Side-chain substitutions in a nanobody designed against a bacterial DUF4375 protein

The starting design was a 124-residue nanobody (VHH), modelled with all three of its binding loops, CDR1 to CDR3, against a bacterial DUF4375 domain-containing protein.

Target sequence: MQLIEIEPYFWELYEDSENIYLNVCINMSAVSWAKTICLDKQTIQQYQTQGKGFIDDLAKRIESSQFRKDYERFYSFPDASAEQKEGMLLAFNEYRAKQNLSHLT

Starting nanobody: QVQLVESGGGLVQAGGSLRLSCAASGFTFSLSLMGWYRQAPGKQRELVAAIYNDGSTYYGDSVKGRFTISRGNAKNTVYLQMNSLSVEDTAVYYCARLLYFNPENPRRVDVPYWGQGTQVTVSS

Co-folded model of the target and the binder:
Amino acid sequence: MQLIEIEPYFWELYEDSENIYLNVCINMSAVSWAKTICLDKQTIQQYQTQGKGFIDDLAKRIESSQFRKDYERFYSFPDASAEQKEGMLLAFNEYRAKQNLSHLT
Amino acid sequence: QVQLVESGGGLVQAGGSLRLSCAASGFTFSLSLMGWYRQAPGKQRELVAAIYNDGSTYYGDSVKGRFTISRGNAKNTVYLQMNSLSVEDTAVYYCARLLYFNPENPRRVDVPYWGQGTQVTVSS
Repeated sequence: MQLIEIEPYFWELYEDSENIYLNVCINMSAVSWAKTICLDKQTIQQYQTQGKGFIDDLAKRIESSQFRKDYERFYSFPDASAEQKEGMLLAFNEYRAKQNLSHLT
Repeated sequence: QVQLVESGGGLVQAGGSLRLSCAASGFTFSLSLMGWYRQAPGKQRELVAAIYNDGSTYYGDSVKGRFTISRGNAKNTVYLQMNSLSVEDTAVYYCARLLYFNPENPRRVDVPYWGQGTQVTVSS
């Protein structure tokens, strides 16, 4: 599991040998959670052409769908498994450790 | 761990041909956007060719019609067939895993992973 792109405090892209995943952070006042999904081939193609701005827009729509409680009306991306999310947490912690180390040098 | 390993570089006479290979591991190769870059001495690294996950391709103007990029998803390998080589093709050639590339704005690109490079030398 590798962290491949990040918008701090909003979303991250991860990959492994089989899939590419999007984690969207949903923040409300005292409560936060995440929507973590497996991207399909066509969505990955759009990212490969349009870049980070495509994910920004997709993440905003996914976030809004959580507030409206209508994600399933518009999207069929499956949720990442607990094992896949654990791998993402390890990848994110590794990224954070590298950021802290670079500040010390 | 992501690895990109180039092979097939060497010395060739002008008008000759070479085929470069790049073995990839540590990511979803079949969904990947892959490319070949080159860097001649004293020049900036430039995109030579790219191949999307659906097999569609892009070529830089200087190599169009002479070079062919291809992929073998079963072997996790990307290839560059180089024909009608000239001394201007002398460079280090790098395999790359791209996150995105837009042919309409080729400078807008993100490349998180590079190979070690393979030297191509074309003698006259």

Residues are numbered sequentially along each chain, not by an antibody scheme. The nanobody lay across a target helix bearing Lys41, Gln45, Tyr47 and Gln48, which all three loops touched. CDR1 also reached the target loop from Asp16 to Asn19, while CDR3 met the target strand residues Ile4 and Glu15. All structures and effects described here are predictions from a structural model and have not been verified by measurement. Each variant was made from, and compared with, the baseline, meaning the best design up to that point.

Asp54→Ser, in CDR2, left predicted binding essentially unchanged. The aspartate had only grazed target Gln45, whereas serine hydrogen-bonded to it through both backbone and side chain. Other contacts came and went across the interface with no net benefit, and the starting design remained the baseline.

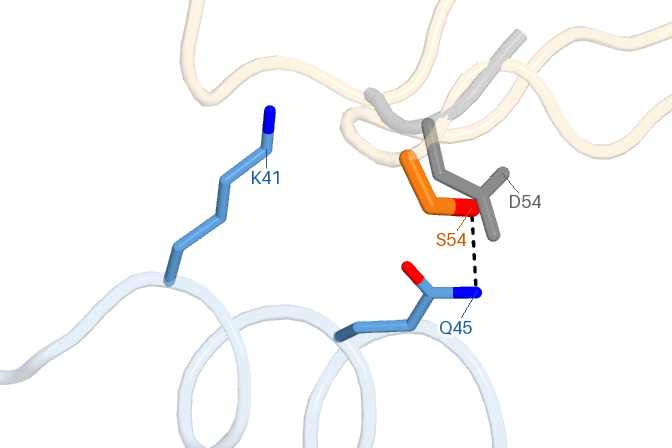
Asp54→Ser with target Lys41 and Gln45, showing the old side chain in gray, the new one in orange and target residues in blue. The close-ups each come from a single predicted structure, whose polar contacts are dashed; the text follows the consensus of the predictions, so the two can differ.

Thr28→Pro, in CDR1, was predicted to improve binding greatly. Threonine had hydrogen-bonded to the backbone of target Asp16, Glu18 and Asn19. Proline gave up those bonds and rested against target Glu15 and the stretch from Ser17 to Ile20, while binder Phe27 eased away from Glu15. The ring may have suited the shape of this loop better than threonine did. This variant became the baseline.

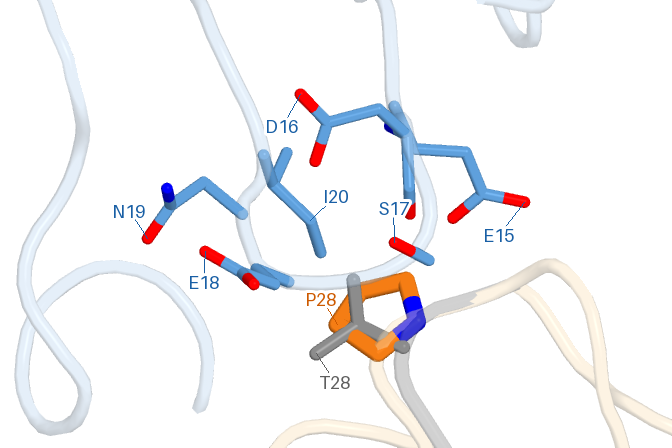
Thr28→Pro with target residues Glu15 through Ile20.

Phe27→Arg gave a far poorer predicted binder. The CDR1 phenylalanine had only brushed target Glu15, Asp16 and Ser17, yet with arginine the nanobody could not be placed reliably. An aromatic residue here often supports the fold of CDR1, a role that a charged side chain would probably fill badly, even near acidic target residues.

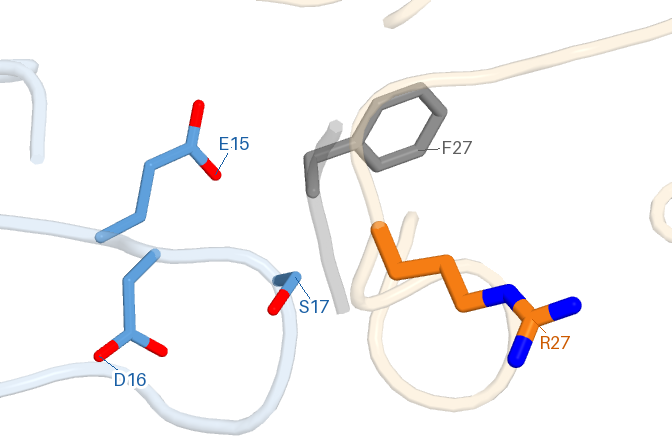
Phe27→Arg beside target Glu15, Asp16 and Ser17.

With Phe101→Leu, in CDR3, predicted affinity increased. Both residues made the same backbone-to-backbone hydrogen bond with target Gln48, so the local contacts did not explain the gain. Elsewhere, binder Asn53 acquired hydrogen bonds with target Lys41, which may reflect a small adjustment along the helix. Leu101 was carried forward with Pro28 in the new baseline.

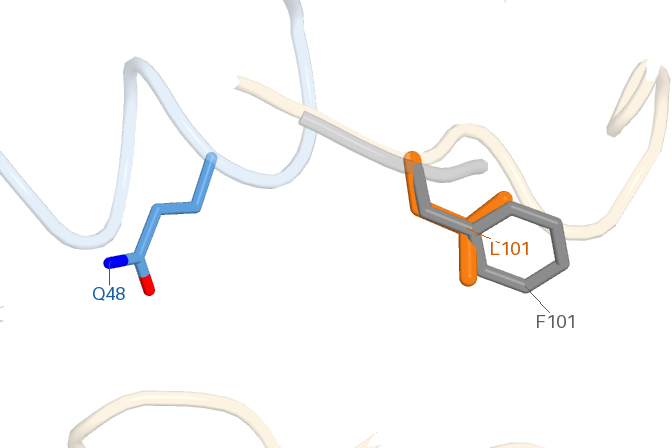
Phe101→Leu with target Gln48.

Ser32→Met, in CDR1, reduced predicted binding. Neither residue made more than glancing contact with target Gln48, but binder Pro28 lost its contact with target Ile20, and a hydrogen bond from binder Tyr113 to target Glu15 disappeared. The longer side chain may have displaced its neighbours, and serine was kept.

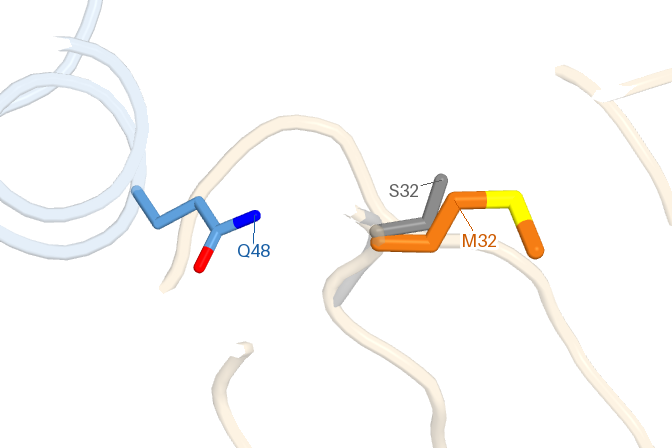
Ser32→Met beside target Gln48.

After Pro28→Asn, predicted affinity was about the same. Asparagine touched target Glu18 and hydrogen-bonded to its backbone, but lacked proline's wider contacts, and the bond between binder Tyr113 and target Glu15 was lost. Neither the ring nor its broad packing therefore seemed essential. The earlier gain may have come mainly from removing threonine, whose branched side chain perhaps fitted poorly. Proline stayed in the baseline.

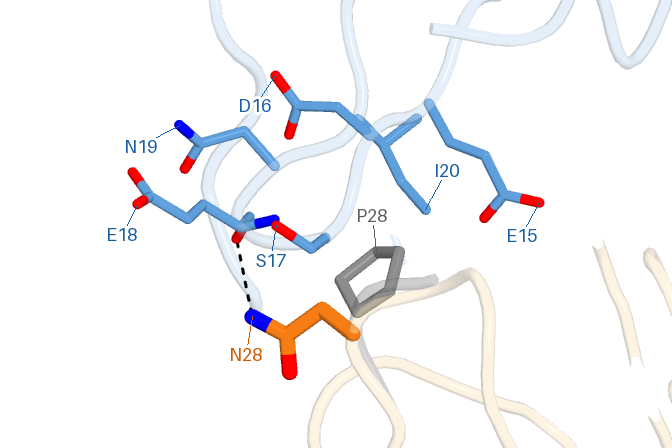
Pro28→Asn with target residues Glu15 through Ile20.

Tyr52→Thr, in CDR2, made no appreciable difference to predicted binding. Tyrosine had lain against target Gln48 and Thr49, which the shorter threonine scarcely reached, and the backbone of binder Asn53 lost its hydrogen bond to target Lys41. These contacts apparently contributed little, and the baseline was retained.

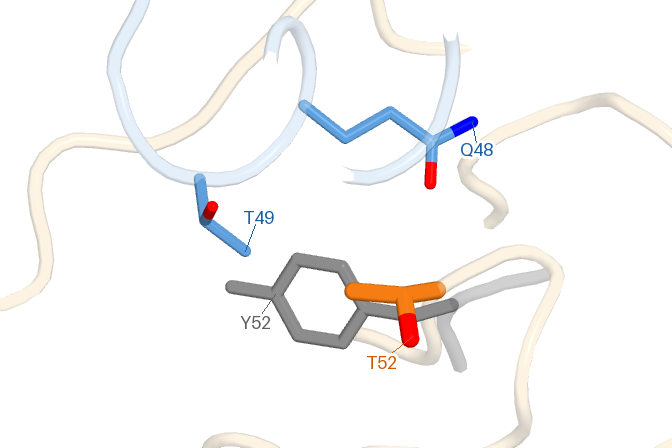
Tyr52→Thr with target Gln48 and Thr49.

Leu33→Pro was predicted to impair binding severely. This CDR1 leucine had packed against target Gln48, and the variant had no convincing bound arrangement. Proline restricts the backbone and lacks an amide hydrogen, so it may have distorted the end of the loop as well as removing the contact.

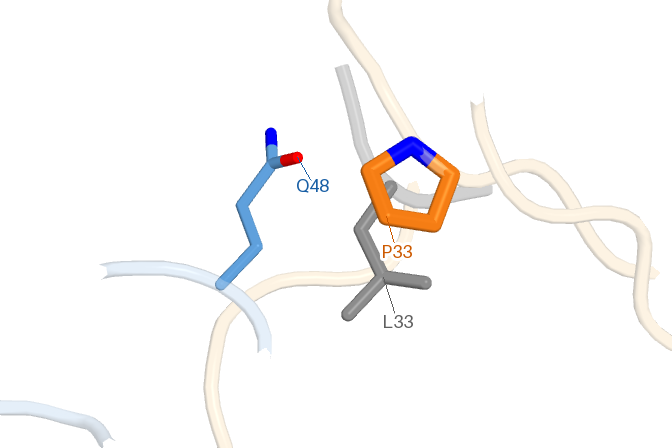
Leu33→Pro beside target Gln48.

Predicted affinity decreased sharply with Arg97→Val, in CDR3. Arginine had formed a salt bridge with target Glu15, and with valine no dependable complex emerged. A short, uncharged side chain cannot pair with a carboxylate, so the result suggested that the salt bridge was an anchor.

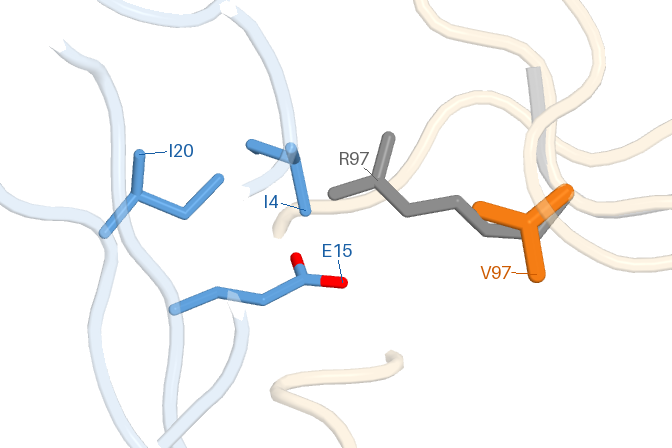
Arg97→Val laid onto the earlier design's pose, with target Ile4, Glu15 and Ile20.

Leu99→Phe, also in CDR3, produced a poorer predicted binder. Like leucine, phenylalanine contacted target Ile4 and Tyr47. The hydrogen bond from binder Tyr113 to target Glu15 was lost, but that loss had been harmless in the Asn28 variant. More plausibly, the large flat ring fitted this hydrophobic patch less well.

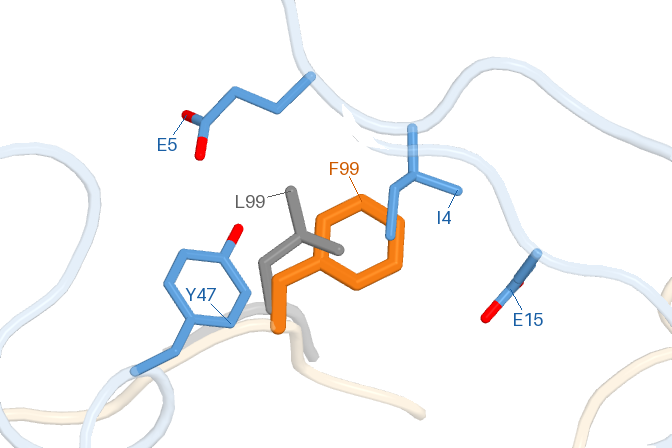
Leu99→Phe with target Ile4, Glu5, Glu15 and Tyr47.

Predicted binding was effectively unchanged by Ser30→Asp, in CDR1. Serine and aspartate alike lay at the very edge of contact with target Lys41. No salt bridge formed despite the opposite charges, and the substitution was not adopted.

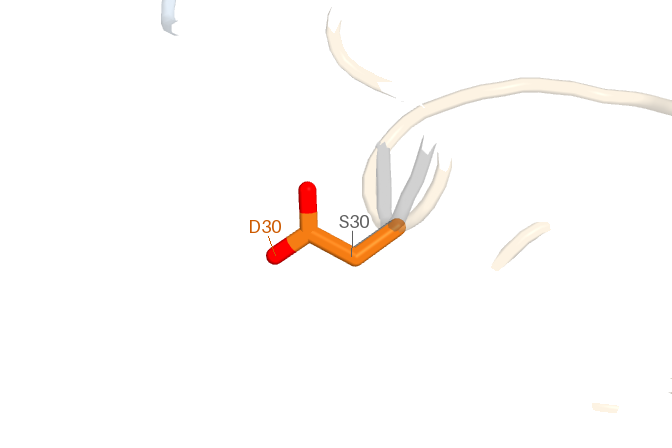
Ser30→Asp, with no target residue close enough to be drawn.

Gly26→Ser left predicted affinity about where it was. Either residue at this CDR1 position merely skirted target Asp16 and Ser17. There seemed to be room for a small side chain but little for it to engage, so glycine remained.

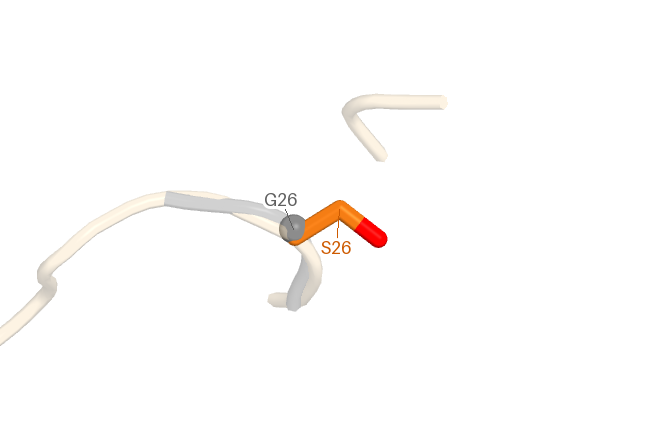
Gly26→Ser, with no target residue near enough to appear.

Leu99→Ser was predicted to impair binding. Serine still touched target Tyr47 but no longer reached target Ile4. The small polar side chain probably left uncovered some of the hydrophobic surface that leucine had spanned between strand and helix.

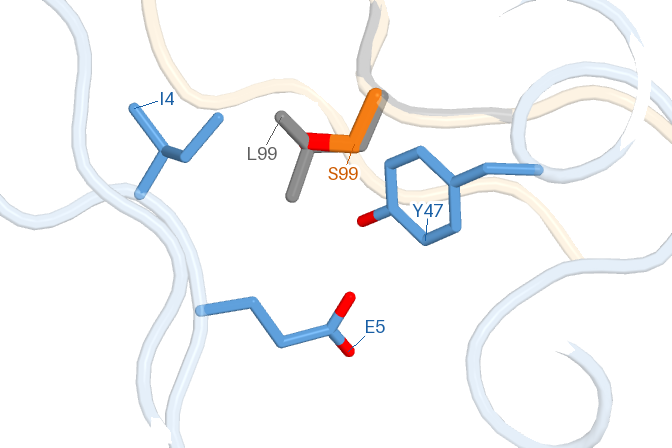
Leu99→Ser with target Ile4, Glu5 and Tyr47.

Asp54→Tyr greatly reduced predicted binding. In the current baseline, the aspartate lay against target Gln45 and hydrogen-bonded to it, whereas the tyrosine variant could not be positioned with confidence. Since serine had been tolerated in the starting design, the bulk of the ring was a likelier cause than the loss of charge.

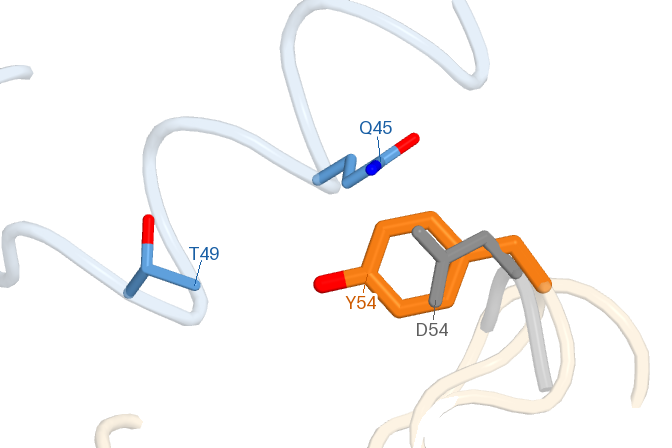
Asp54→Tyr laid onto the earlier design's pose, with target Gln45 and Thr49.

The Leu99→Val variant was a much poorer predicted binder. Valine kept the contact with target Tyr47 and lost that with target Ile4, just as serine had, so the contacts did not explain its larger penalty. Branching next to the backbone may have been an added burden. Together, the substitutions at this position suggested that leucine's length and shape mattered beyond simple hydrophobicity.

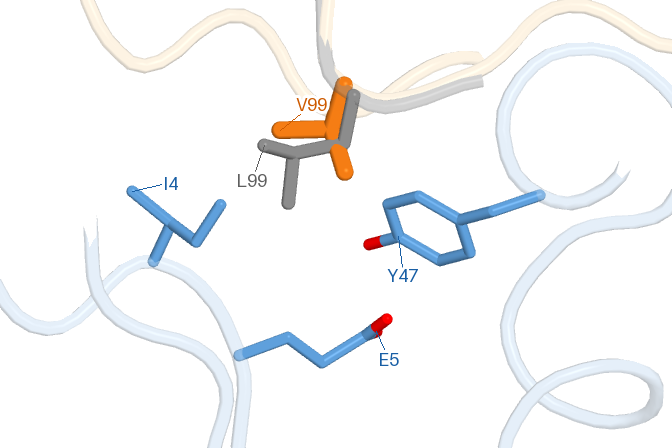
Leu99→Val with target Ile4, Glu5 and Tyr47.

With Tyr100→Glu, in CDR3, predicted affinity decreased steeply. Tyrosine had nestled against target Tyr47, Gln48 and Gly51, and no credible binding mode was found with glutamate. Exchanging a broad ring for a carboxylate probably removed packing and brought a charge to a surface unable to compensate for it.

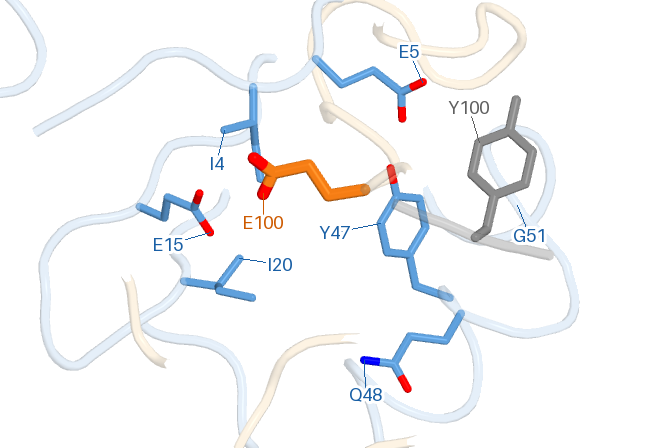
Tyr100→Glu laid onto the earlier design's pose, with target residues including Tyr47, Gln48 and Gly51.

Tyr100→Leu was also predicted to impair binding strongly. Leucine touched the same target residues as tyrosine, but binder Tyr52 lost contact with target Thr49, and binder Asn53 lost its packing and backbone hydrogen bond with target Gln48. A hydrophobic replacement was thus insufficient, and the tyrosine may have helped to seat CDR2 on the helix.

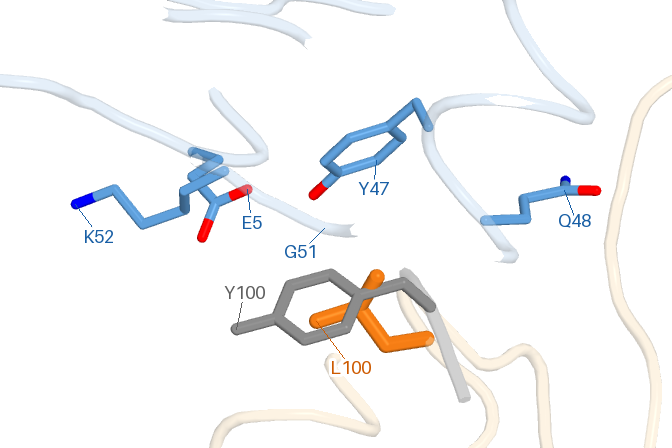
Tyr100→Leu with target Glu5, Tyr47, Gln48, Gly51 and Lys52.

Ser32→Gln gave a far poorer predicted binder. Whereas serine had hardly touched target Gln48, glutamine formed a hydrogen bond with target Glu15. However, binder Pro28 parted from target Asn19 and Ile20, and the backbone of binder Asn53 lost its bond to target Lys41. As with methionine, a longer side chain appeared to disturb the surrounding fit, here outweighing the new bond.

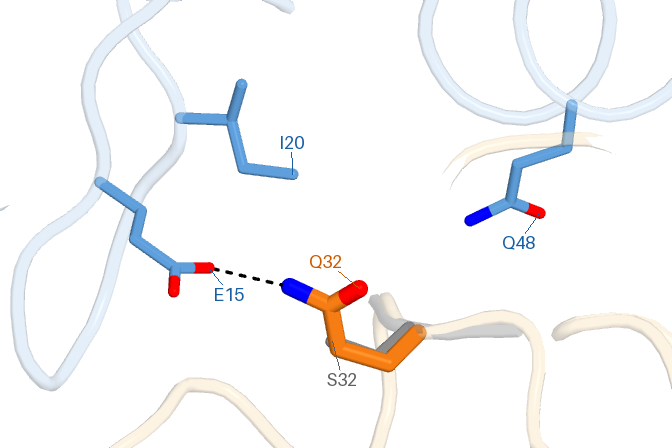
Ser32→Gln with target Glu15, Ile20 and Gln48.

The best design overall carried Thr28→Pro and Phe101→Leu. It was a far better predicted binder than the starting design, and its interface was modelled with moderate confidence.

Final nanobody: QVQLVESGGGLVQAGGSLRLSCAASGFPFSLSLMGWYRQAPGKQRELVAAIYNDGSTYYGDSVKGRFTISRGNAKNTVYLQMNSLSVEDTAVYYCARLLYLNPENPRRVDVPYWGQGTQVTVSS

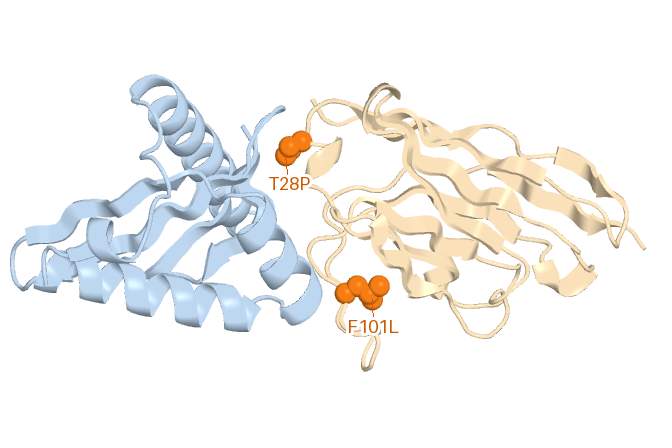
The whole final complex, with the target in pale blue, the binder in pale orange and the side chains of binder Pro28 and Leu101 as orange spheres.

Against this target, the predictions favored an interface carried largely by CDR3: arginine at binder position 97 to pair with target Glu15, leucine at 99 to span target Ile4 and Tyr47, and tyrosine at 100 against target Tyr47, Gln48 and Gly51. At binder position 101, which bonded through its backbone, leucine was preferred to phenylalanine. In CDR1, they favored proline or asparagine over threonine at 28, facing the target loop, and the retention of Phe27 and Leu33, although each of those was tested against only one drastic replacement.

The predictions disfavored long side chains at binder position 32, a bulky ring at 54, and every replacement tried at 97, 99 and 100. Serine suited position 32, and a small polar residue suited 54. The substitutions tried at binder positions 26, 30 and 52 were tolerated without benefit, which suggests some freedom there, provided that the salt bridge and the close fit against the target helix are preserved.